User: The target is the RNA-binding protein KhpA, or possibly one domain of it: MKNLLEFILIHLVEHPEDVSIEERENGDTTEFIIHVHAEDMGRVIGKGGSVIHAIRNISRIRAVKEGIRARVIVEDQEPTQQASEDQSSETPSDET

The starting binder is a nanobody, numbered sequentially along its chain: EVQLVESGGGLVQAGGSLRLSCVASGITLRNSIMAWYRQPPGNERDWVATIYRKYTYYADSVKGRFTVSRDNAKNTLYLQMNSLEPEDTATYYCWDEDNDIWGQGTLVTVSS

Structure prediction before any mutation:
Amino acid sequence: MKNLLEFILIHLVEHPEDVSIEERENGDTTEFIIHVHAEDMGRVIGKGGSVIHAIRNISRIRAVKEGIRARVIVEDQEPTQQASEDQSSETPSDET
Amino acid sequence: EVQLVESGGGLVQAGGSLRLSCVASGITLRNSIMAWYRQPPGNERDWVATIYRKYTYYADSVKGRFTVSRDNAKNTLYLQMNSLEPEDTATYYCWDEDNDIWGQGTLVTVSS
Repeated sequence: MKNLLEFILIHLVEHPEDVSIEERENGDTTEFIIHVHAEDMGRVIGKGGSVIHAIRNISRIRAVKEGIRARVIVEDQEPTQQASEDQSSETPSDET
Repeated sequence: EVQLVESGGGLVQAGGSLRLSCVASGITLRNSIMAWYRQPPGNERDWVATIYRKYTYYADSVKGRFTVSRDNAKNTLYLQMNSLEPEDTATYYCWDEDNDIWGQGTLVTVSS
């Protein structure tokens, strides 16, 4: 799955060096989080969502073959310490 | 379980304005890829606008007149439509790309 998504994305975007796929488990679902350069977000989504829809369809077929339930998520780069989900370890102390 | 419900459609004169709302239940719109589409009478559904986080994208025919926005606290997607033209007459749908679900649609009629 991850290699398939990377292969598709590096051929769609203008900044292939910023493409990464994060794999995360959420219950019985494997989440594949696509990170791309902000300039490439429109290209990955496509007019009317057509490009991301095609990517999700291909991913669903691959997920059946791998015996997993998959969800594809697209995120832009964020310059913060990690995702915005934040556990934020960057501010060591205390935060909570 | 999961629903999108559009509202705010109606009859308006050319040059007028409307704001459409799309309220989600059973899902969180925060950080979702959402889009507005419209289907003119007797025609296919056309893309209007897409929003993802701070990024917005528009069809050329509506650029500068329509603004898509989202209120994450209210789990609501908006489409502000200004300088409406008769060609904007359509049923407007919101779409959640991540879950591939559509709302029921809200009819907008622009009279000349």

Where does it sit?

Model: It covers target helix residues including M41, G42, I45, H53 and R56, the loop at K47 to G49, and a strand leading through V74 and E75 to loop residue D76. The binder's CDR2 faces M41 and the strand, CDR3 faces H53 and R56, and framework Y37 and W47 meet the loop. All structures and binding effects here are computed, with no experimental measurements behind them. Each trial is compared with the reference, the best design so far.

User: What does Y52V/E97M do?

Model: Y52 in CDR2 rests against target M41, I45 and V74 and hydrogen bonds to the V74 backbone. E97 in CDR3 touches target H53 and forms a salt bridge with R56. Computed binding goes down, and no reliable placement emerges. Losing a ring and a charge could each be responsible.

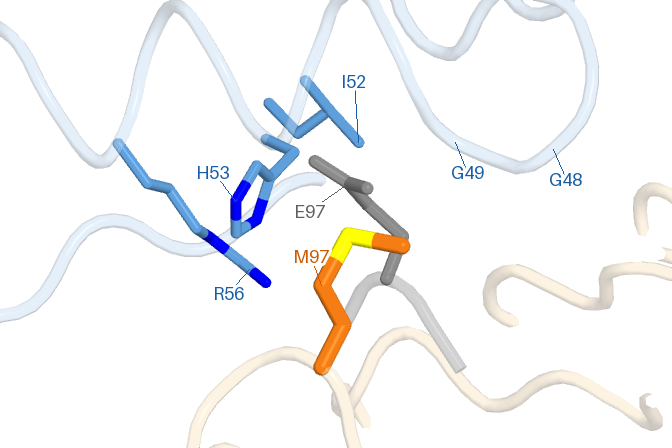
E97M near target H53 and R56, with the old side chain gray, the new one orange and target residues blue. These views use one predicted model apiece and draw its polar contacts as dashes; a bond that most other predictions lack is treated as absent in the text.

User: And I33W/E97V?

Model: I33 in CDR1 only grazes target I45, while E97 pairs with target R56. The variant comes out behind in the prediction, with an uncertain position. Valine cannot form the salt bridge, though the bulky tryptophan may also interfere.

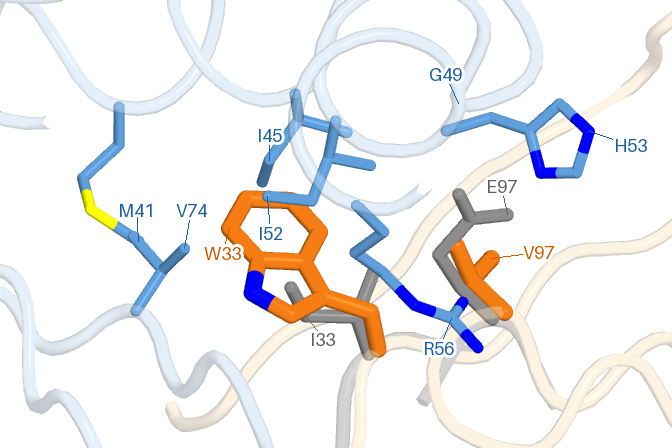
I33W/E97V overlaid near target I45, H53 and R56.

User: What about Y52F/D98E?

Model: Y52 covers target M41, I45 and V74, and D98 in CDR3 scarcely reaches target R56 and R71. Computed binding goes up sharply, making this the reference. F52 keeps the hydrophobic contacts without the hydrogen bond, and E98 forms salt bridges with both arginines, probably thanks to its extra methylene. The binder shifts, bringing W95 against target G49 and breaking Y55's hydrogen bond to target D76. The replacements' separate shares are unknown.

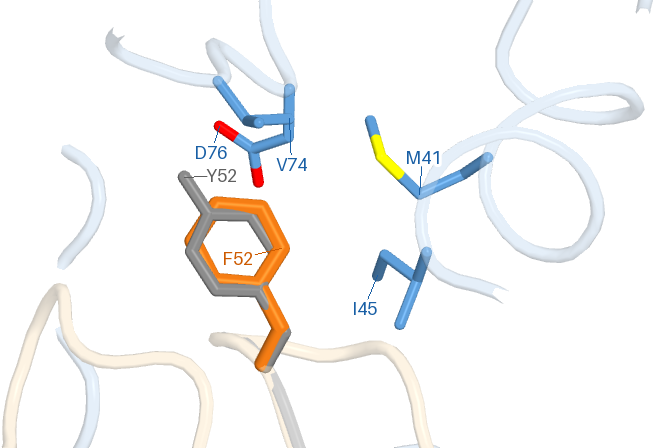
Y52F overlaid beside target M41, I45 and V74.

User: How does Y55F/Y57R fare?

Model: Both sit in CDR2: Y55 touches target M41 and D76, and Y57 lies against target G42, hydrogen bonding to its backbone. The pair comes out far behind in the prediction. F55 leaves D76 for target G42 and I45, R57 hardly meets G42, and binder Y37 loses its packing against target G48. Glycine leaves the backbone exposed, which likely suits a flat ring better than a flexible arginine.

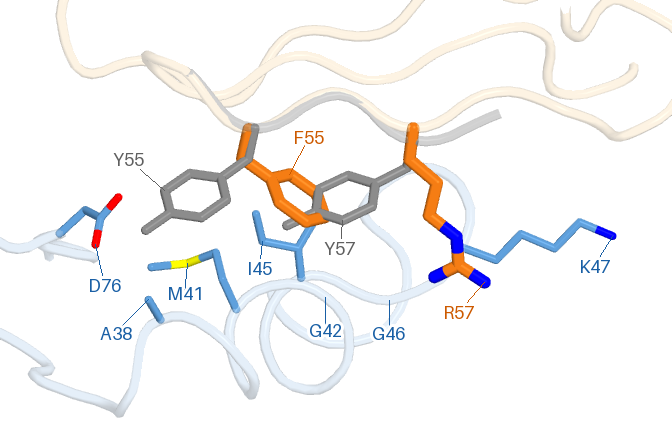
Y55F/Y57R near target M41, G42, I45 and D76.

User: What happens with R53G/Y57H?

Model: R53 in CDR2 forms salt bridges with target E75 and D76, and Y57 holds target G42. Computed binding goes down. G53 merely brushes D76, and H57 only skims target K47. Binder F52 gains contact with E75 and D76 as the nanobody moves, but this apparently cannot offset the lost charge pairing and G42 bond.

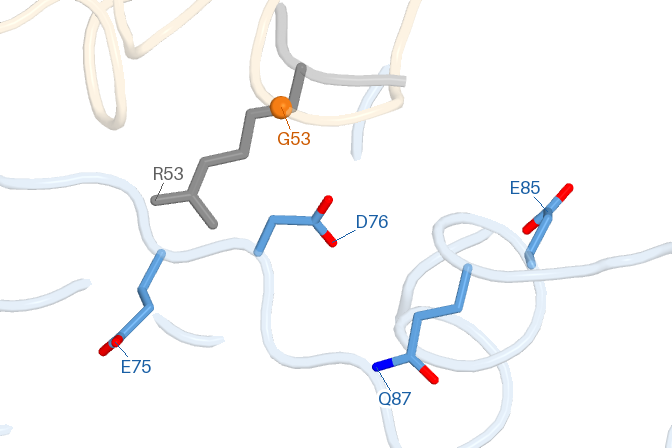
R53G beside target E75 and D76.

User: And F52Y/T56I?

Model: F52 contacts target M41, I45 and V74, while T56 in CDR2 has no lasting partner. In the prediction, this comes out behind. Y52 regains the bond to the V74 backbone but loses its packing there, and binder W95 leaves target G49. I56 finds no partner. Nonpolar contact may matter more here than the hydroxyl, though T56I could affect the loop indirectly.

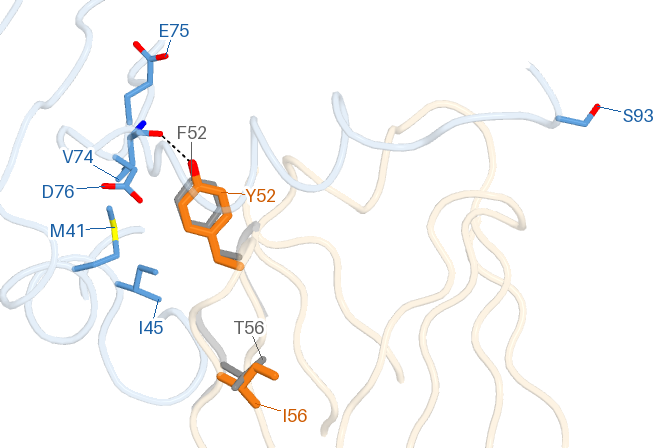
F52Y/T56I with target M41, I45 and V74.

User: What does T50L/Y55D give?

Model: T50 in CDR2 lightly touches target I45, G48 and G49, and Y55 leans on target M41 and D76. Computed binding is essentially unchanged, so the reference stays. L50 settles against I45 and G48, but D55 puts a negative charge near D76, and binder Y57 loses its bond to target G42. Better packing and repulsion may cancel.

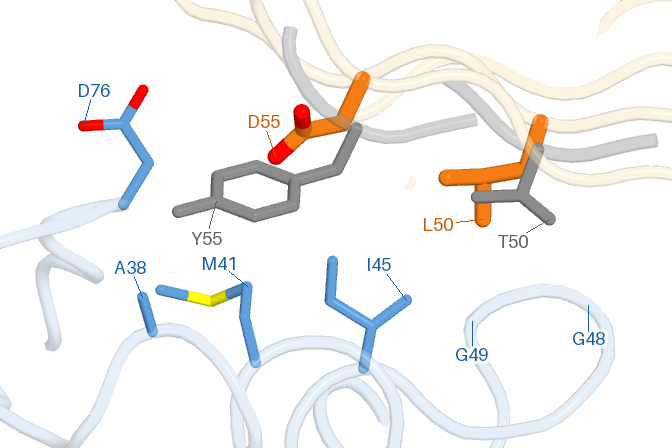
T50L/Y55D near target I45, G48 and D76.

User: How about F52V/Y57P?

Model: F52 spans target M41, I45 and V74, and Y57 covers target G42. Computed binding goes down steeply. V52 keeps M41 and I45 but not V74, P57 has no stable contact, and binder Y55 moves off target D76. Both new side chains seem too short to replace the rings, and proline may also distort CDR2.

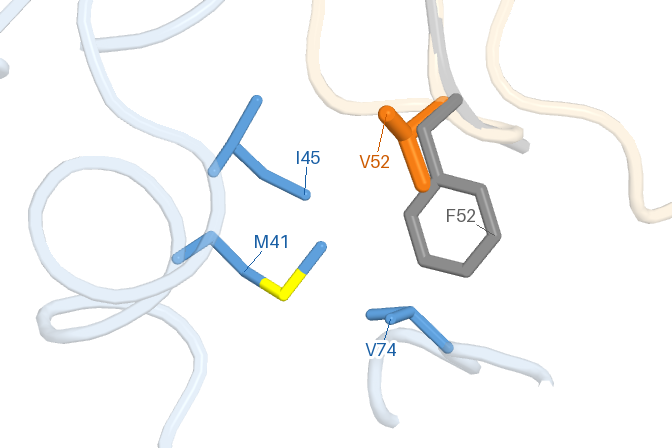
F52V overlaid beside target M41, I45 and V74.

User: And T50D/Y57F?

Model: T50 sits loosely by target I45, G48 and G49, and Y57 bonds to the target's G42 backbone. This variant comes out well behind in the prediction, without a dependable binding position. Aspartate would bring charge to a nonpolar spot, and phenylalanine lacks the bonding hydroxyl. Either could be costly.

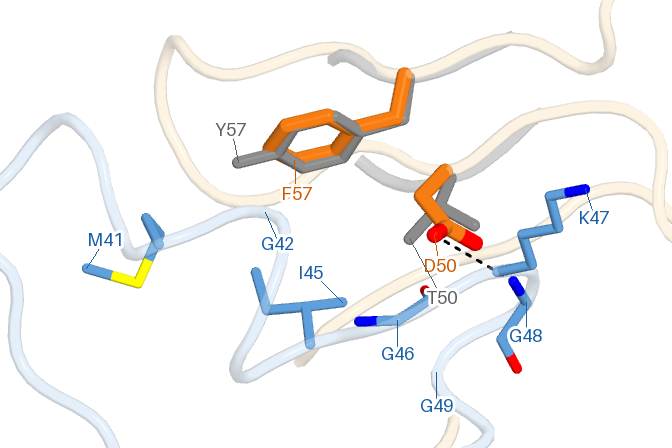
T50D/Y57F near target G42, I45 and G48.

User: What follows from R30G/Y58R?

Model: Neither R30 in CDR1 nor Y58 in CDR2 has a consistent target contact. Computed binding goes down. The new residues have none either, but the binder shifts and E97 loses its packing against target R56. Local contacts do not explain this result.

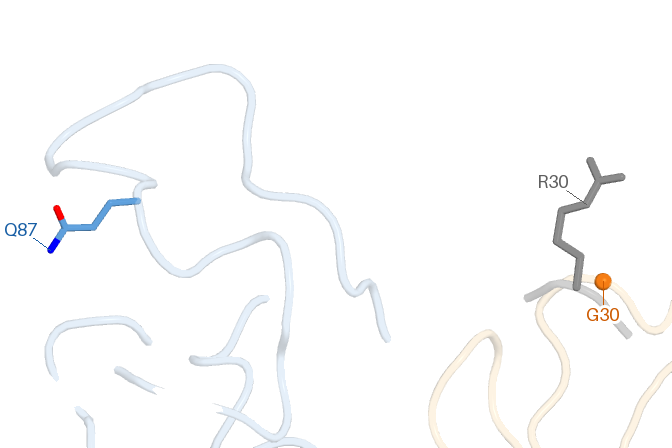
R30G with target Q87.

User: What about Y57I/E97W?

Model: Y57 holds target G42. In this reference, E97 nestles against target I52, H53 and R56, hydrogen bonding with H53 and pairing with R56's charge. The prediction has the pair coming out far behind, with no trustworthy placement. Neither new side chain can reproduce those polar interactions, a plausible cause.

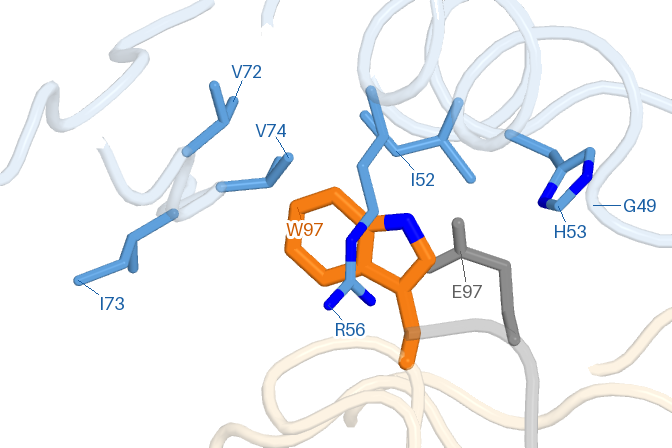
E97W near target I52, H53 and R56.

User: And R53K/K54R?

Model: R53 pairs with target E75 and D76, while its CDR2 neighbour K54 just grazes target Q87. The swap comes out ahead in the prediction and becomes the reference. K53 keeps the E75 salt bridge and rests against D76, R54 forms a salt bridge with D76, and binder Y55 regains its hydrogen bond there as the nanobody shifts. Giving each acid its own positive partner probably helps.

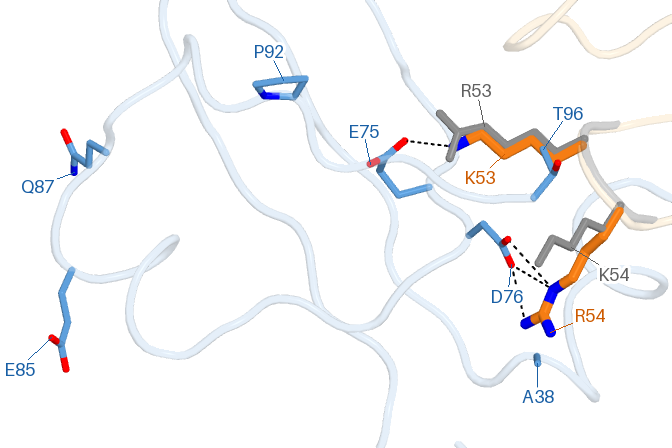
R53K/K54R beside target E75, D76 and Q87.

User: How does F52Y/E97F do?

Model: F52 covers target M41, I45 and V74, and E97 engages target I52, H53 and R56. Computed binding goes down heavily, and the binder's position is unresolved. Tyrosine at 52 allows a defined complex in other variants, so suspicion falls mainly on the lost glutamate.

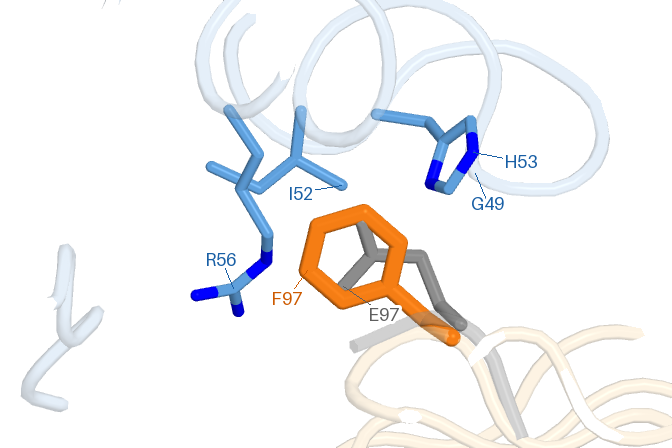
E97F overlaid near target I52, H53 and R56.

User: What about Y55F/Y57I?

Model: Y55 now touches target A38, M41 and D76 and hydrogen bonds to D76, while Y57 bonds to target G42. The variant comes out far behind in the prediction. F55 again turns toward G42 and I45, and I57 makes no lasting contact. Binder K53 gains a salt bridge with D76, but that seems a poor exchange for both tyrosines' hydrogen bonds.

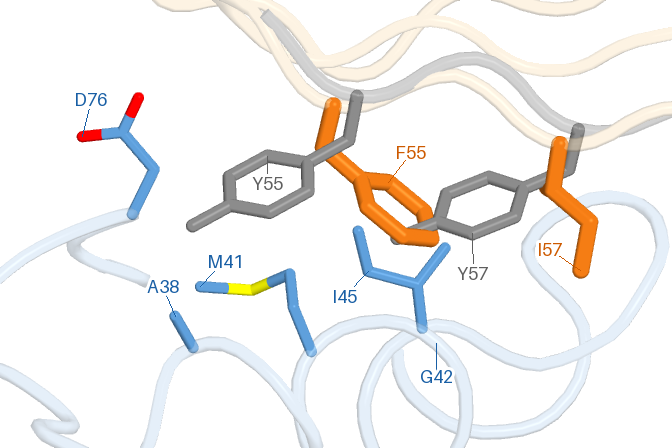
Y55F/Y57I near target M41, G42, I45 and D76.

User: And R54K/E98D?

Model: R54 pairs with target D76, and E98 with target R56 and R71. Computed binding goes down by a wide margin. K54 has no regular partner, although binder K53 picks up D76. D98 keeps only R56, and binder E97 loses a backbone hydrogen bond to target H53. The charges are unchanged, so reach and geometry likely matter.

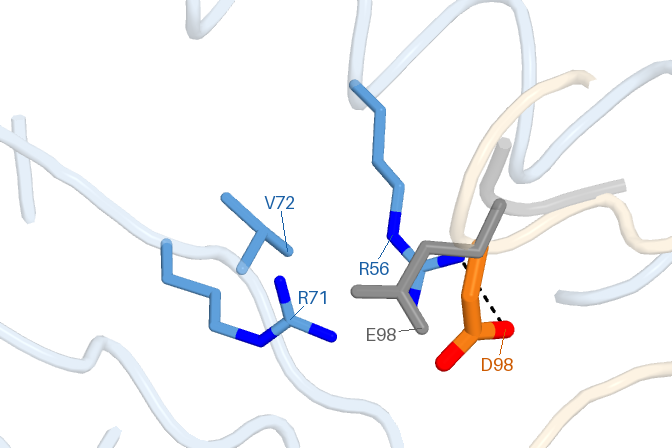
E98D beside target R56 and R71.

User: What does R30E/T50L do?

Model: R30 has no persistent target contact, and T50 only skims target I45, G48 and G49. Computed binding goes up, and this becomes the reference. L50 fits against I45 and G48, while E30 stays unengaged. Binder I33 loses contact with I45, and Y55 with target A38. Leucine filling a nonpolar gap is the likeliest explanation, consistent with its apparently offsetting Y55D earlier, but R30E may contribute.

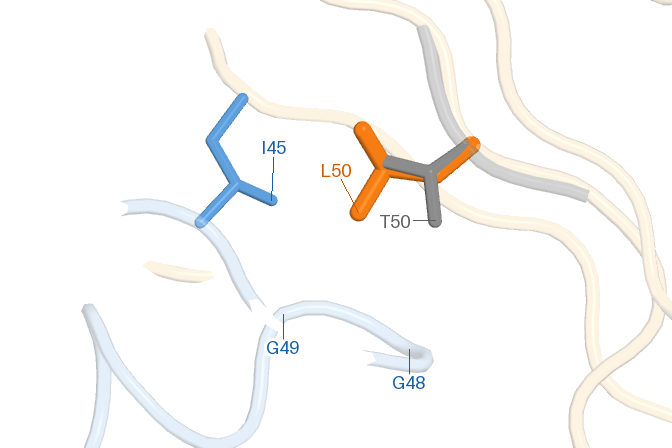
T50L overlaid beside target I45, G48 and G49.

User: And Y55R/D100H?

Model: Y55 lies against target M41 and hydrogen bonds to D76, and D100 in CDR3 touches target H53. This comes out far behind in the prediction, with no credible placement. Arginine might crowd the positive K53 and R54 of the binder, and D100H removes an acid near the target's basic patch, but the cause is uncertain.

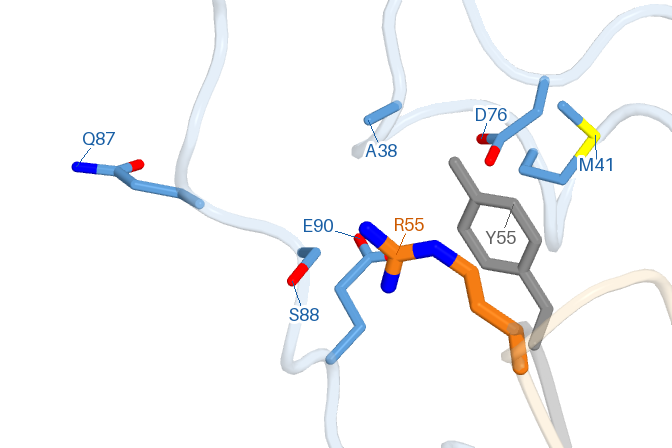
Y55R overlaid near target A38, M41 and D76.

User: Which design is best overall?

Model: The one carrying R30E/T50L/Y52F/R53K/K54R/D98E. It comes out far ahead of the start in the prediction, with a confidently modelled interface: EVQLVESGGGLVQAGGSLRLSCVASGITLENSIMAWYRQPPGNERDWVALIFKRYTYYADSVKGRFTVSRDNAKNTLYLQMNSLEPEDTATYYCWDEENDIWGQGTLVTVSS

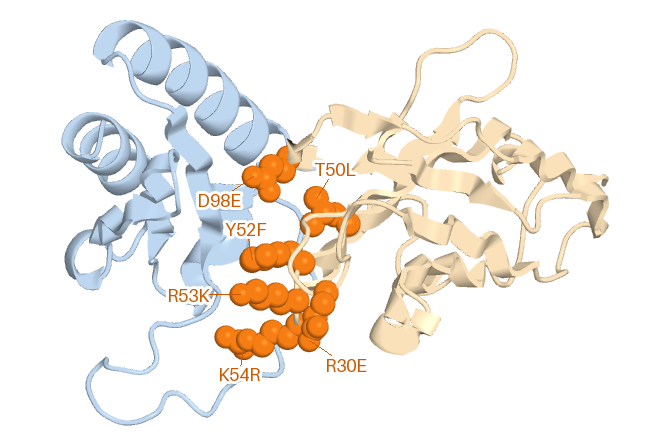
The final complex, with the target pale blue, the binder pale orange and side chains that differ from the start as orange spheres.

User: What does this target want from a binder?

Model: The predictions favor a nonpolar centre between oppositely charged patches. In the centre, binder F52 covers target M41, I45 and V74, and L50 fills in against I45 and G48. Binder Y57 supplies a ring and hydroxyl for target G42, while framework Y37 and W47 hold the loop around target G48.

On one side, target E75 and D76 suit binder K53 and R54, with Y55 linking M41 and D76. On the other, target H53, R56 and R71 suit glutamates at binder 97 and 98, the latter long enough to reach both arginines.

The predictions argue against hydrophobic residues at binder 97, replacing Y57, shrinking 52, 53 or 98, and putting an acid at 50. Because every trial pairs replacements, these preferences for individual positions remain inferences.